Q: What is the target, and where does the binder sit?

A: It is MlaB from Oceanospirillales, the STAS-domain component of the Mla transporter that maintains outer membrane lipid asymmetry. The site spans a strand near its N terminus and a neighbouring helix. All structures and binding outcomes here are computed, not measured in an assay.

Q: The target sequence is: MNAQVEISEDTLLLKGDLLFSTVLSVRAALEQAVDQAQKRCIVDFAGVGRVDSSAVSLWLCLERKTRSRQLTLSAINIPDELSSIVRLVGLEHTGLNP

The starting nanobody, numbered sequentially rather than by an antibody scheme, is: QLQLVETGGGLVKPGGSLRLSCVVSGFTVGDHWMAWVRQAPGKELEWVSSILGNLNLIYYEDSVKGRFTISTDNAKNTLYLQMSSLKPEDTAVYYCARHAPGALARSLDFDHWGQGTQVTVSS

This is the structural model for those sequences.
Amino acid sequence: MNAQVEISEDTLLLKGDLLFSTVLSVRAALEQAVDQAQKRCIVDFAGVGRVDSSAVSLWLCLERKTRSRQLTLSAINIPDELSSIVRLVGLEHTGLNP
Amino acid sequence: QLQLVETGGGLVKPGGSLRLSCVVSGFTVGDHWMAWVRQAPGKELEWVSSILGNLNLIYYEDSVKGRFTISTDNAKNTLYLQMSSLKPEDTAVYYCARHAPGALARSLDFDHWGQGTQVTVSS
């Protein structure tokens, strides 16, 4: 239920649901992880269950922060539901579109 | 007054395990980036691991990844380092430390330190 972040090298593994009710704590953790990053951040969605549009908002916050830090940001194992939300709102250029 | 007190060091054979504890007073352990650092005889300080406990963010130095586990317990206000698969090169004095505000978690930028606890891995 609650979302968590685990770190392995440059990879930020998300676990749990990314919903309006769960994203606040994971957003704080991801922002701290970006503050620590050196070259790149790879967000791995493999452990993510349910998602809603707050996951897109989360990604946009990360994209903005990594750009300001001149870090590359990419995503792997993007859930189909998240890809569908990204396509529906016209945000395919954000890097969530594998 | 801020205090960090390490315990749990000792002599262990290669392949063995130890758990280090750092009891913290004067602040809540999970609210700050906390670290374990170590210094082998005649060597420079080496960062081992850092944790921001309330957000469950954890970093490990490459040589200890998979063997060491850092954690915090706010109820006991204690930082832990569970060490397993210990090697002779892990022999060092281990220090509990708190990162300075704004410091990178992998850095040696600390504002408070403990006195250290000796870990010796030897046949």
């Amino acid at each position: 239920m609650n979302a968590q972040v685990e770190i392995s090298e440059d990879t930020l593994l998300l676990k749990g649901d990314l919903l309006f009710s769960t994203v606040l704590s994971v957003r704080a953790a991801l922002e701290q992880a970006v503050d620590q990053a050196q070259k790149r951040c790879i967000v791995d969605f493999a452990g993510v269950g349910r998602v809603d549009s707050s996951a897109v908002s989360l990604w946009l916050c990360l994209e903005r922060k990594t750009r300001s830090r001149q870090l590359t940001l990419s995503a792997i194992n993007i859930p189909d539901e998240l890809s569908s939300i990204v396509r529906l709102v016209g945000l395919e250029h954000t890097g969530l579109n594998p | 007054q801020l205090q960090l007190v390490e315990t749990g060091g000792g002599l262990v054979k290669p392949g063995g395990s130890l758990r280090l504890s750092c009891v913290v007073s004067g602040f809540t352990v999970g609210d700050h980036w906390m670290a374990w650092v170590r210094q082998a005889p005649g060597k420079e300080l080496e960062w081992v691991s850092s944790i921001l406990g309330n957000l469950n963010l954890i970093y490990y130095e490459d040589s200890v990844k998979g063997r060491f586990t850092i954690s915090t317990d706010n109820a006991k206000n204690t930082l832990y380092l569970q060490m397993s698969s210990l090697k002779p090169e892990d022999t060092a004095v281990y220090y509990c430390a708190r990162h300075a505000p704004g410091a990178l978690a992998r850095s040696l930028d600390f504002d408070h330190w403990g006195q250290g606890t000796q870990v010796t891995v030897s046949s």

How do they meet?

A: In the binder's CDR2, L52, L55, L57 and Y59 together cover target I7 on the strand and A28, A29, Q32 and Q36 on the helix. W33 in CDR1 hydrogen-bonds to target Q32 and leans on Q36, which CDR3's L104 and A105 also touch.

Q: Do N56→L, L104→N and A105→T together favour binding or disfavour it?

A: They disfavour it in the prediction, so the start remains the incumbent, the best design so far. The old residues graze target V5 and hold Q36, but the variant cannot be placed reliably, and no single edit can be blamed.

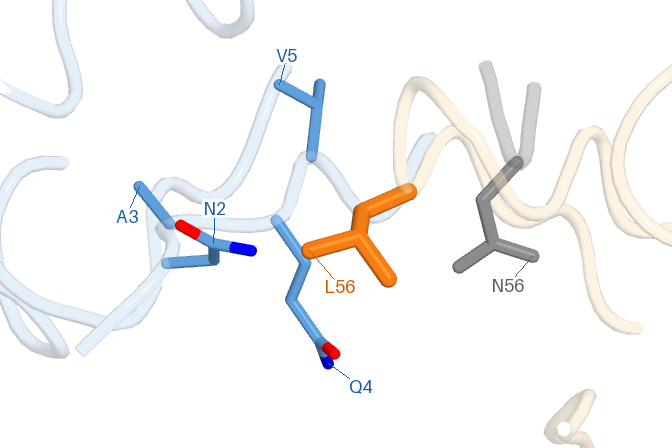
N56→L beside target Q4 and V5, with the old side chain gray, the new one orange and the target blue. Here and below, any dashes link polar atoms that lie close in one sampled model; the description keeps to bonds found in a majority of the models.

Q: True or false: combining N56→L, I58→F and A105→T strengthens binding.

A: True, predicted binding improves greatly, and this becomes the incumbent. Positions 56 and 58 go from grazing the target strand to pairing with its backbone at V5 and I7. L56 lies against target Q4, F58 covers Q4 and E6, and T105 adds a hydrogen bond to Q36. Binder K65 also bonds to target S8, though W33 loses its helix contacts. Strand pairing plausibly drives the gain, but the edits share the credit.

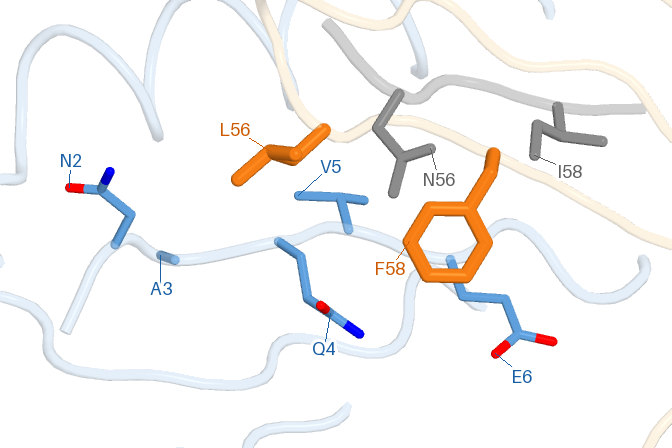
I58→F and N56→L beside target Q4, V5 and E6.

Q: Is the A100→P variant better, worse or a tie?

A: Far worse, as modelled. Neither residue steadily touches the target, but binder L104 loses target Q36. Proline's constrained backbone may reshape CDR3.

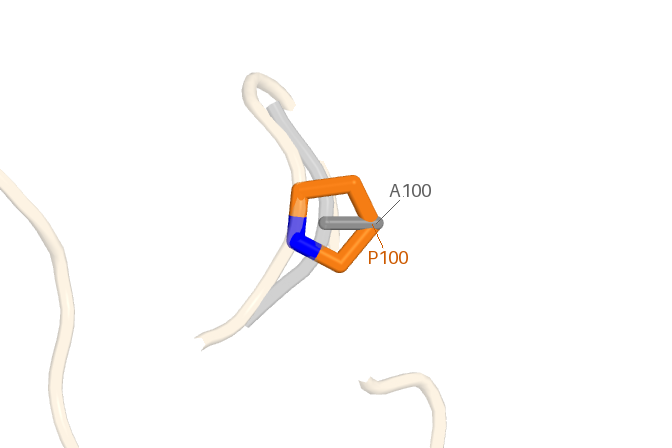
A100→P, with the old binder overlaid on the new pose and no target residue near enough to draw.

Q: Is binding preserved with L57→V?

A: Preserved and improved in the prediction, so V57 joins the incumbent. Valine keeps leucine's contacts with target V5, I7, A29 and A33 but releases Q32. Binder W33 regains its bond to target Q32 and its contact with Q36, suggesting that the shorter side chain makes room.

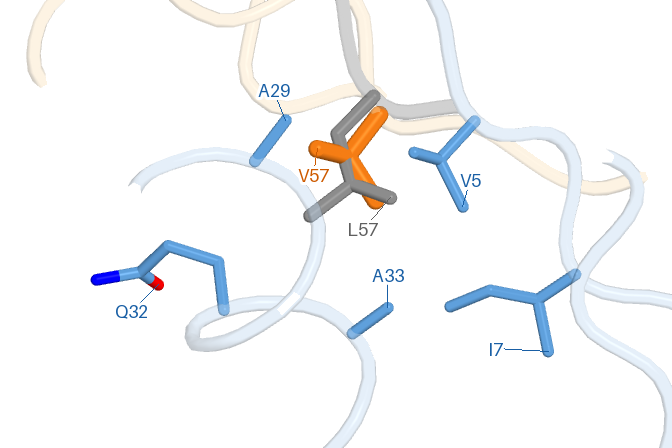
L57→V among target V5, I7, A29, Q32 and A33.

Q: Do V57→D, Y59→I and T105→Y make a better binder?

A: No, a much worse one is predicted, with no dependable placement. Aspartate would bring charge into valine's nonpolar patch, but the contacts of Y59 with target I7 and T105 with target Q36 are also at stake.

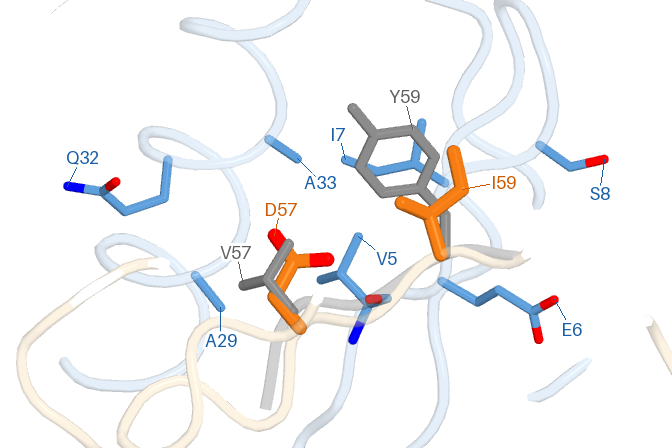
V57→D and Y59→I overlaid on the incumbent's pose, near target V5, I7 and A29.

Q: Do W33→Y, L56→N and F58→R favour binding or disfavour it?

A: They strongly disfavour predicted binding. Side chains touching both target helix and strand change at once, and no trustworthy pose emerges to separate their effects.

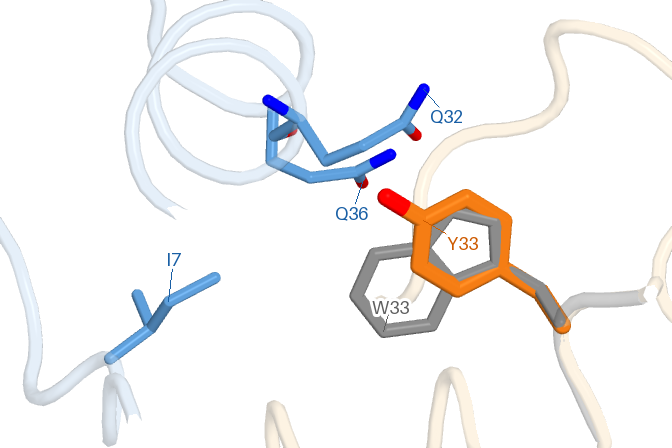
W33→Y overlaid on the incumbent's pose, near target I7, Q32 and Q36.

Q: True or false: W33→F strengthens binding.

A: False; computed binding gets far weaker, and the pose is uncertain. Phenylalanine lacks tryptophan's ring NH for bonding to target Q32 and offers Q36 less surface, which may explain the loss.

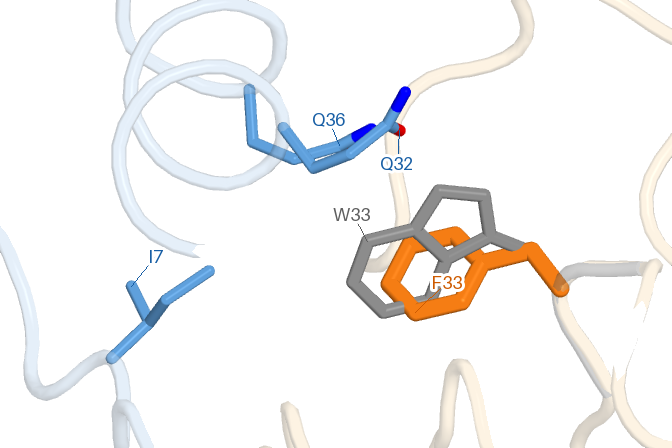
W33→F overlaid on the incumbent's pose, near target Q32 and Q36.

Q: Tag the variant with V57→I, F58→E and A103→V: better, worse or tie?

A: Far worse by prediction, with no reliable placement. Glutamate might repel target E6, where F58 rests. However, position 57 also grows within its nonpolar patch, and A103 only brushes target Q36, so the cause stays unresolved.

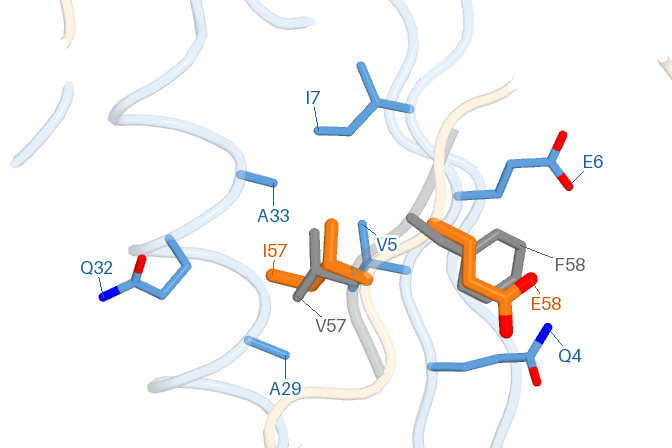
V57→I and F58→E overlaid on the incumbent's pose, near target Q4, E6 and I7.

Q: Is binding preserved with F58→S?

A: No, it is predicted to fall sharply. Serine keeps the backbone bonds to target V5 and I7 but loses the ring's contacts with Q4 and E6. Despite new contacts from binder Y59 and Y60, strand pairing seems unable to replace that ring.

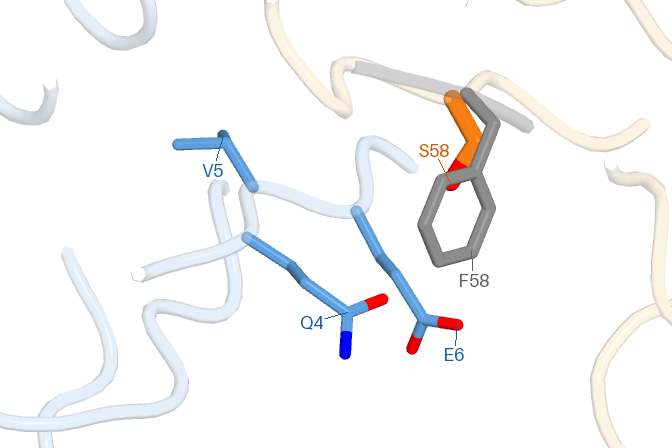
F58→S beside target Q4, V5 and E6.

Q: Does V57→N make a better binder?

A: No, a far worse one in the model, without a settled pose. A polar amide probably finds few partners among target V5, I7, A29 and A33, where valine nestles.

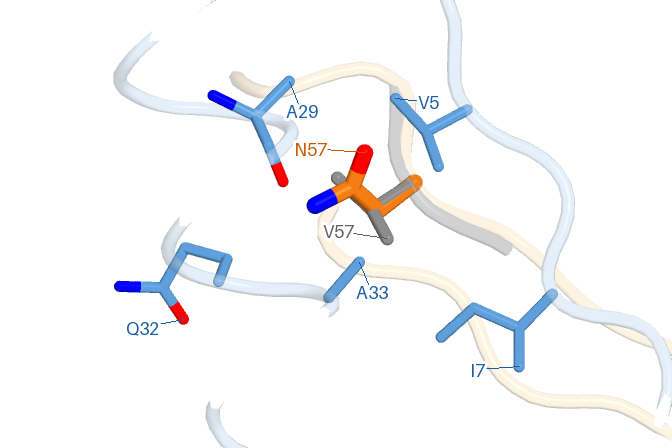
V57→N overlaid on the incumbent's pose, among target V5, I7, A29 and A33.

Q: Does F58→K favour binding or disfavour it?

A: It heavily disfavours modelled binding. The backbone bonds survive, but contact with target Q4 and E6 goes, and no salt bridge to E6 appears. A flexible, charged chain seems a poor substitute for a flat ring.

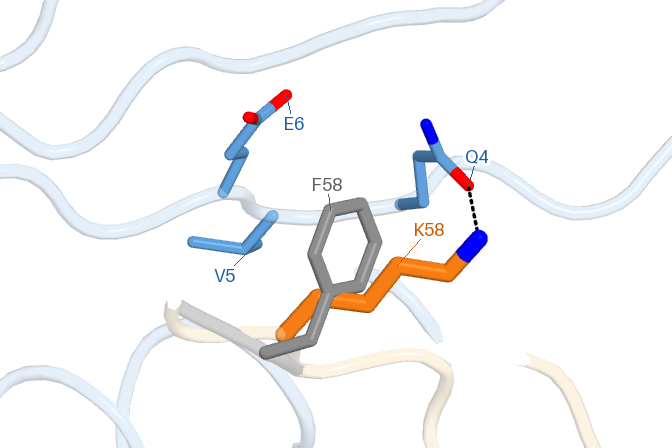
F58→K beside target Q4, V5 and E6.

Q: True or false: W33→L strengthens binding.

A: False; expected binding is much weaker. Leucine loses the bond to target Q32 and scarcely reaches Q36, while binder V57 slips off target V5 and I7. Tryptophan may therefore help seat CDR2 too.

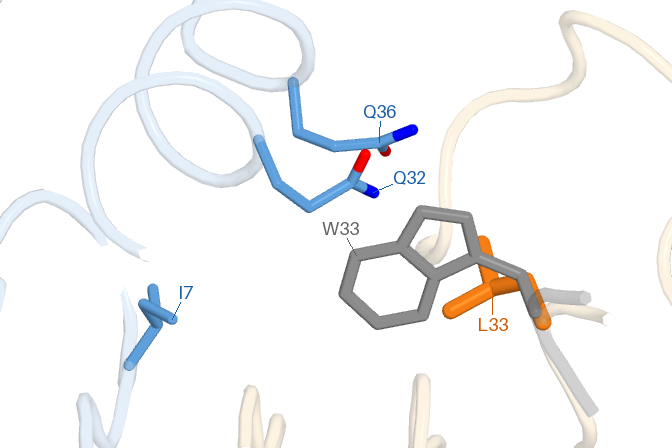
W33→L near target I7, Q32 and Q36.

Q: Better, worse or tie for V57→L, F58→R and T105→A together?

A: Much worse, as computed. L57 loses target V5 and A29, R58 merely grazes target I7, and A105 keeps only its backbone bond to target Q36. Strand pairing at binder 56 and 58 disappears, though no one edit can be singled out.

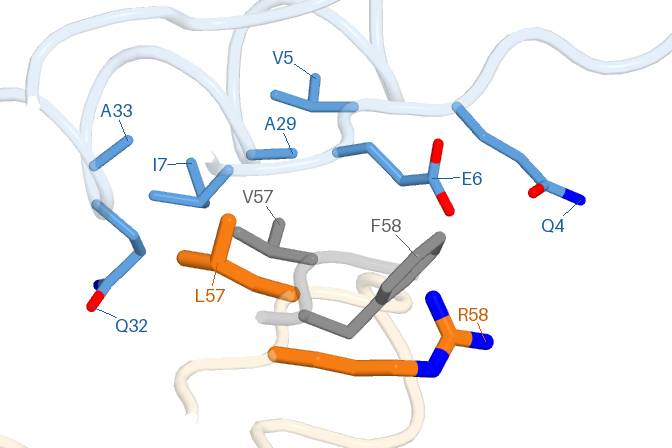
V57→L and F58→R near target V5, E6, I7 and Q32.

Q: Is binding preserved with L104→F?

A: Yes, essentially preserved in the prediction, and the incumbent keeps L104. Phenylalanine retains contact with target Q36 but drops Q38, suggesting that the latter matters little.

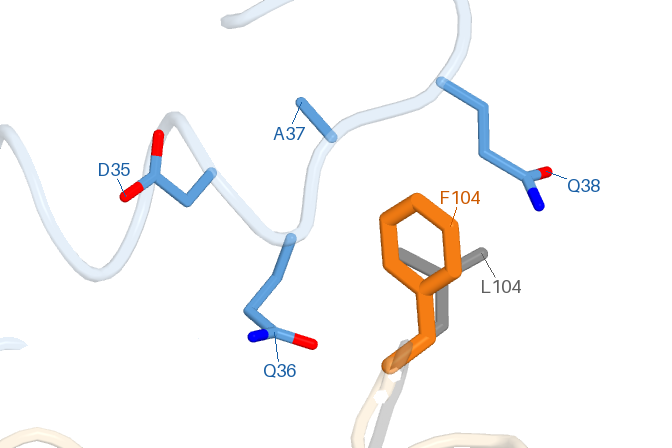
L104→F beside target Q36 and Q38.

Q: Does L56→Y make a better binder?

A: No, it is predicted to be about the same, so L56 stays. Tyrosine keeps the contact with target Q4 and the backbone bond to V5. It also touches and hydrogen-bonds to target N2, without evident benefit.

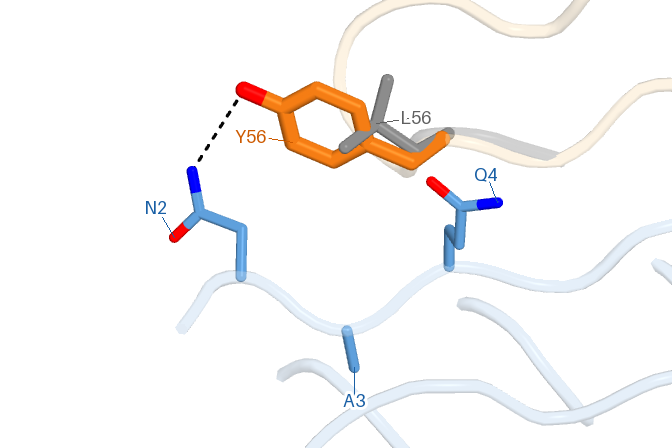
L56→Y beside target N2, A3 and Q4.

Q: Do L56→H, F58→R and Y59→F favour binding or disfavour it?

A: They greatly disfavour computed binding. H56 and F59 keep their predecessors' contacts, while R58 stays paired to the strand but trades the ring's cover of target Q4 and E6 for a hydrogen bond to Q4. That trade is a plausible cause, though not isolated here.

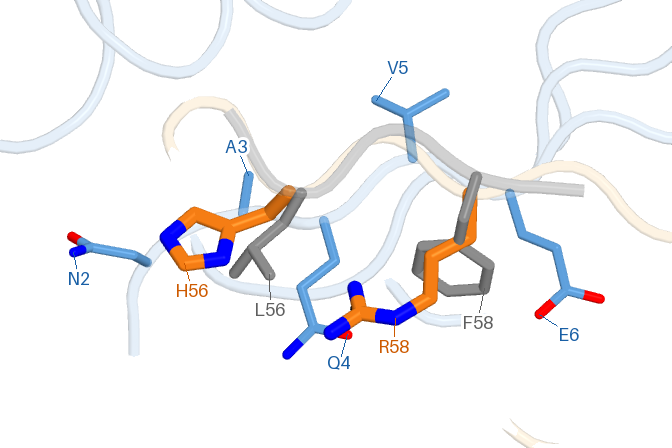
F58→R and L56→H beside target Q4, V5 and E6.

Q: True or false: L56→V strengthens binding.

A: False; predicted binding is essentially unchanged, and the incumbent stands. Like leucine, valine touches target Q4 and bonds through its backbone to V5, so side-chain size seems secondary here.

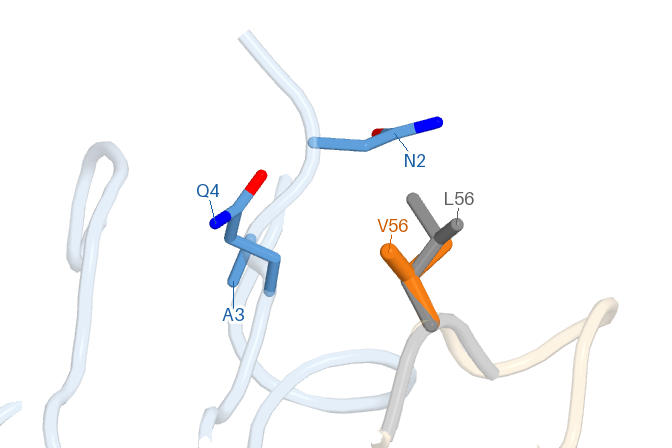
L56→V beside target N2, A3 and Q4.

Q: Tag the V57→I variant: better, worse or tie?

A: Far worse in the model. Isoleucine exchanges target A33 for Q32, and binder W33 loses its bond to that glutamine. As with leucine, the extra bulk may crowd it.

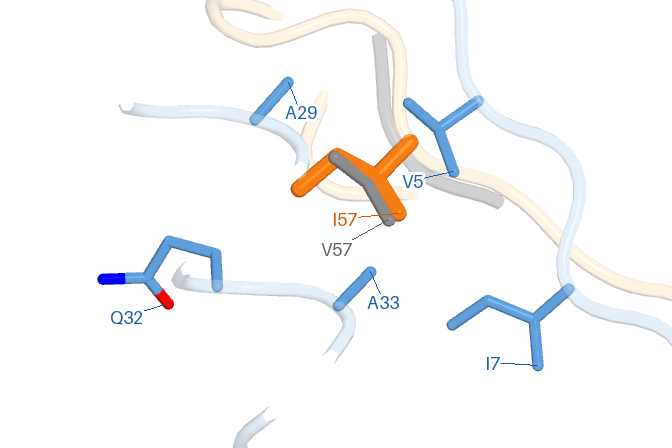
V57→I among target V5, I7, A29, Q32 and A33.

Q: Is binding preserved with F58→I?

A: No, predicted binding is reduced. Isoleucine keeps the backbone bonds and target Q4 but loses E6, and binder V57 loses target V5. Partial coverage may explain why it costs less than serine or lysine.

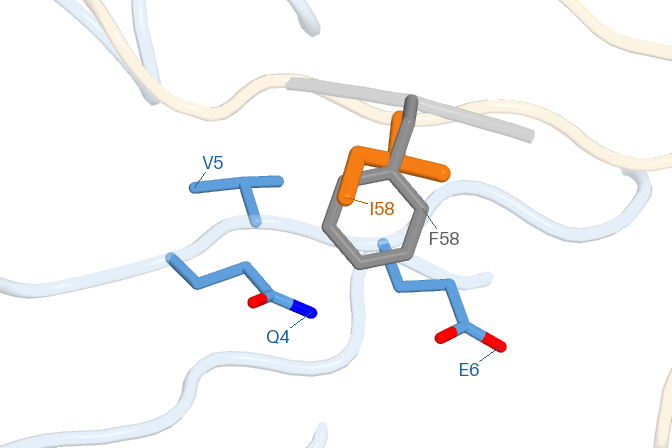
F58→I beside target Q4, V5 and E6.

Q: Which design comes out best overall?

A: The one carrying N56→L, L57→V, I58→F and A105→T, which has a confidently modelled interface and is predicted to bind far better than the start. Its sequence is: QLQLVETGGGLVKPGGSLRLSCVVSGFTVGDHWMAWVRQAPGKELEWVSSILGNLLVFYYEDSVKGRFTISTDNAKNTLYLQMSSLKPEDTAVYYCARHAPGALTRSLDFDHWGQGTQVTVSS

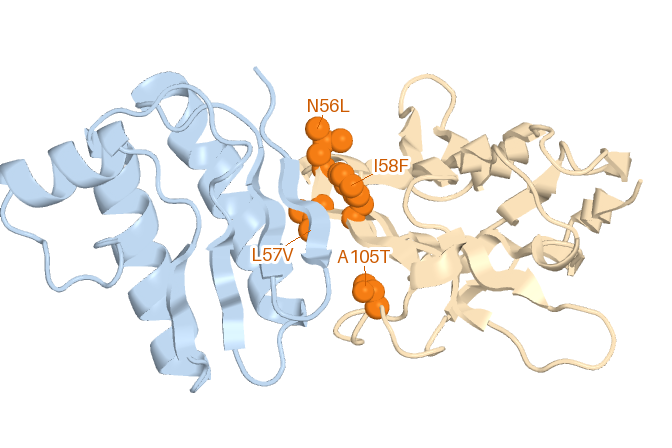
The whole final complex, target pale blue and binder pale orange, with side chains that differ from the start as orange spheres.

Q: What does this target want from a binder?

A: The predictions favour a CDR2 backbone paired with the target strand at V5 and I7. Binder position 58 does best with an aromatic ring across target Q4 and E6, and position 57 with small, nonpolar valine between strand and helix. Tryptophan at binder 33 holds target Q32 and Q36. Binder T105 also bonds to that Q36, though its own contribution is never isolated.

Binder positions 56 and 104 appear to tolerate some variation. The predictions argue against larger or polar residues at 57, small or charged ones at 58, replacing W33, and proline at 100.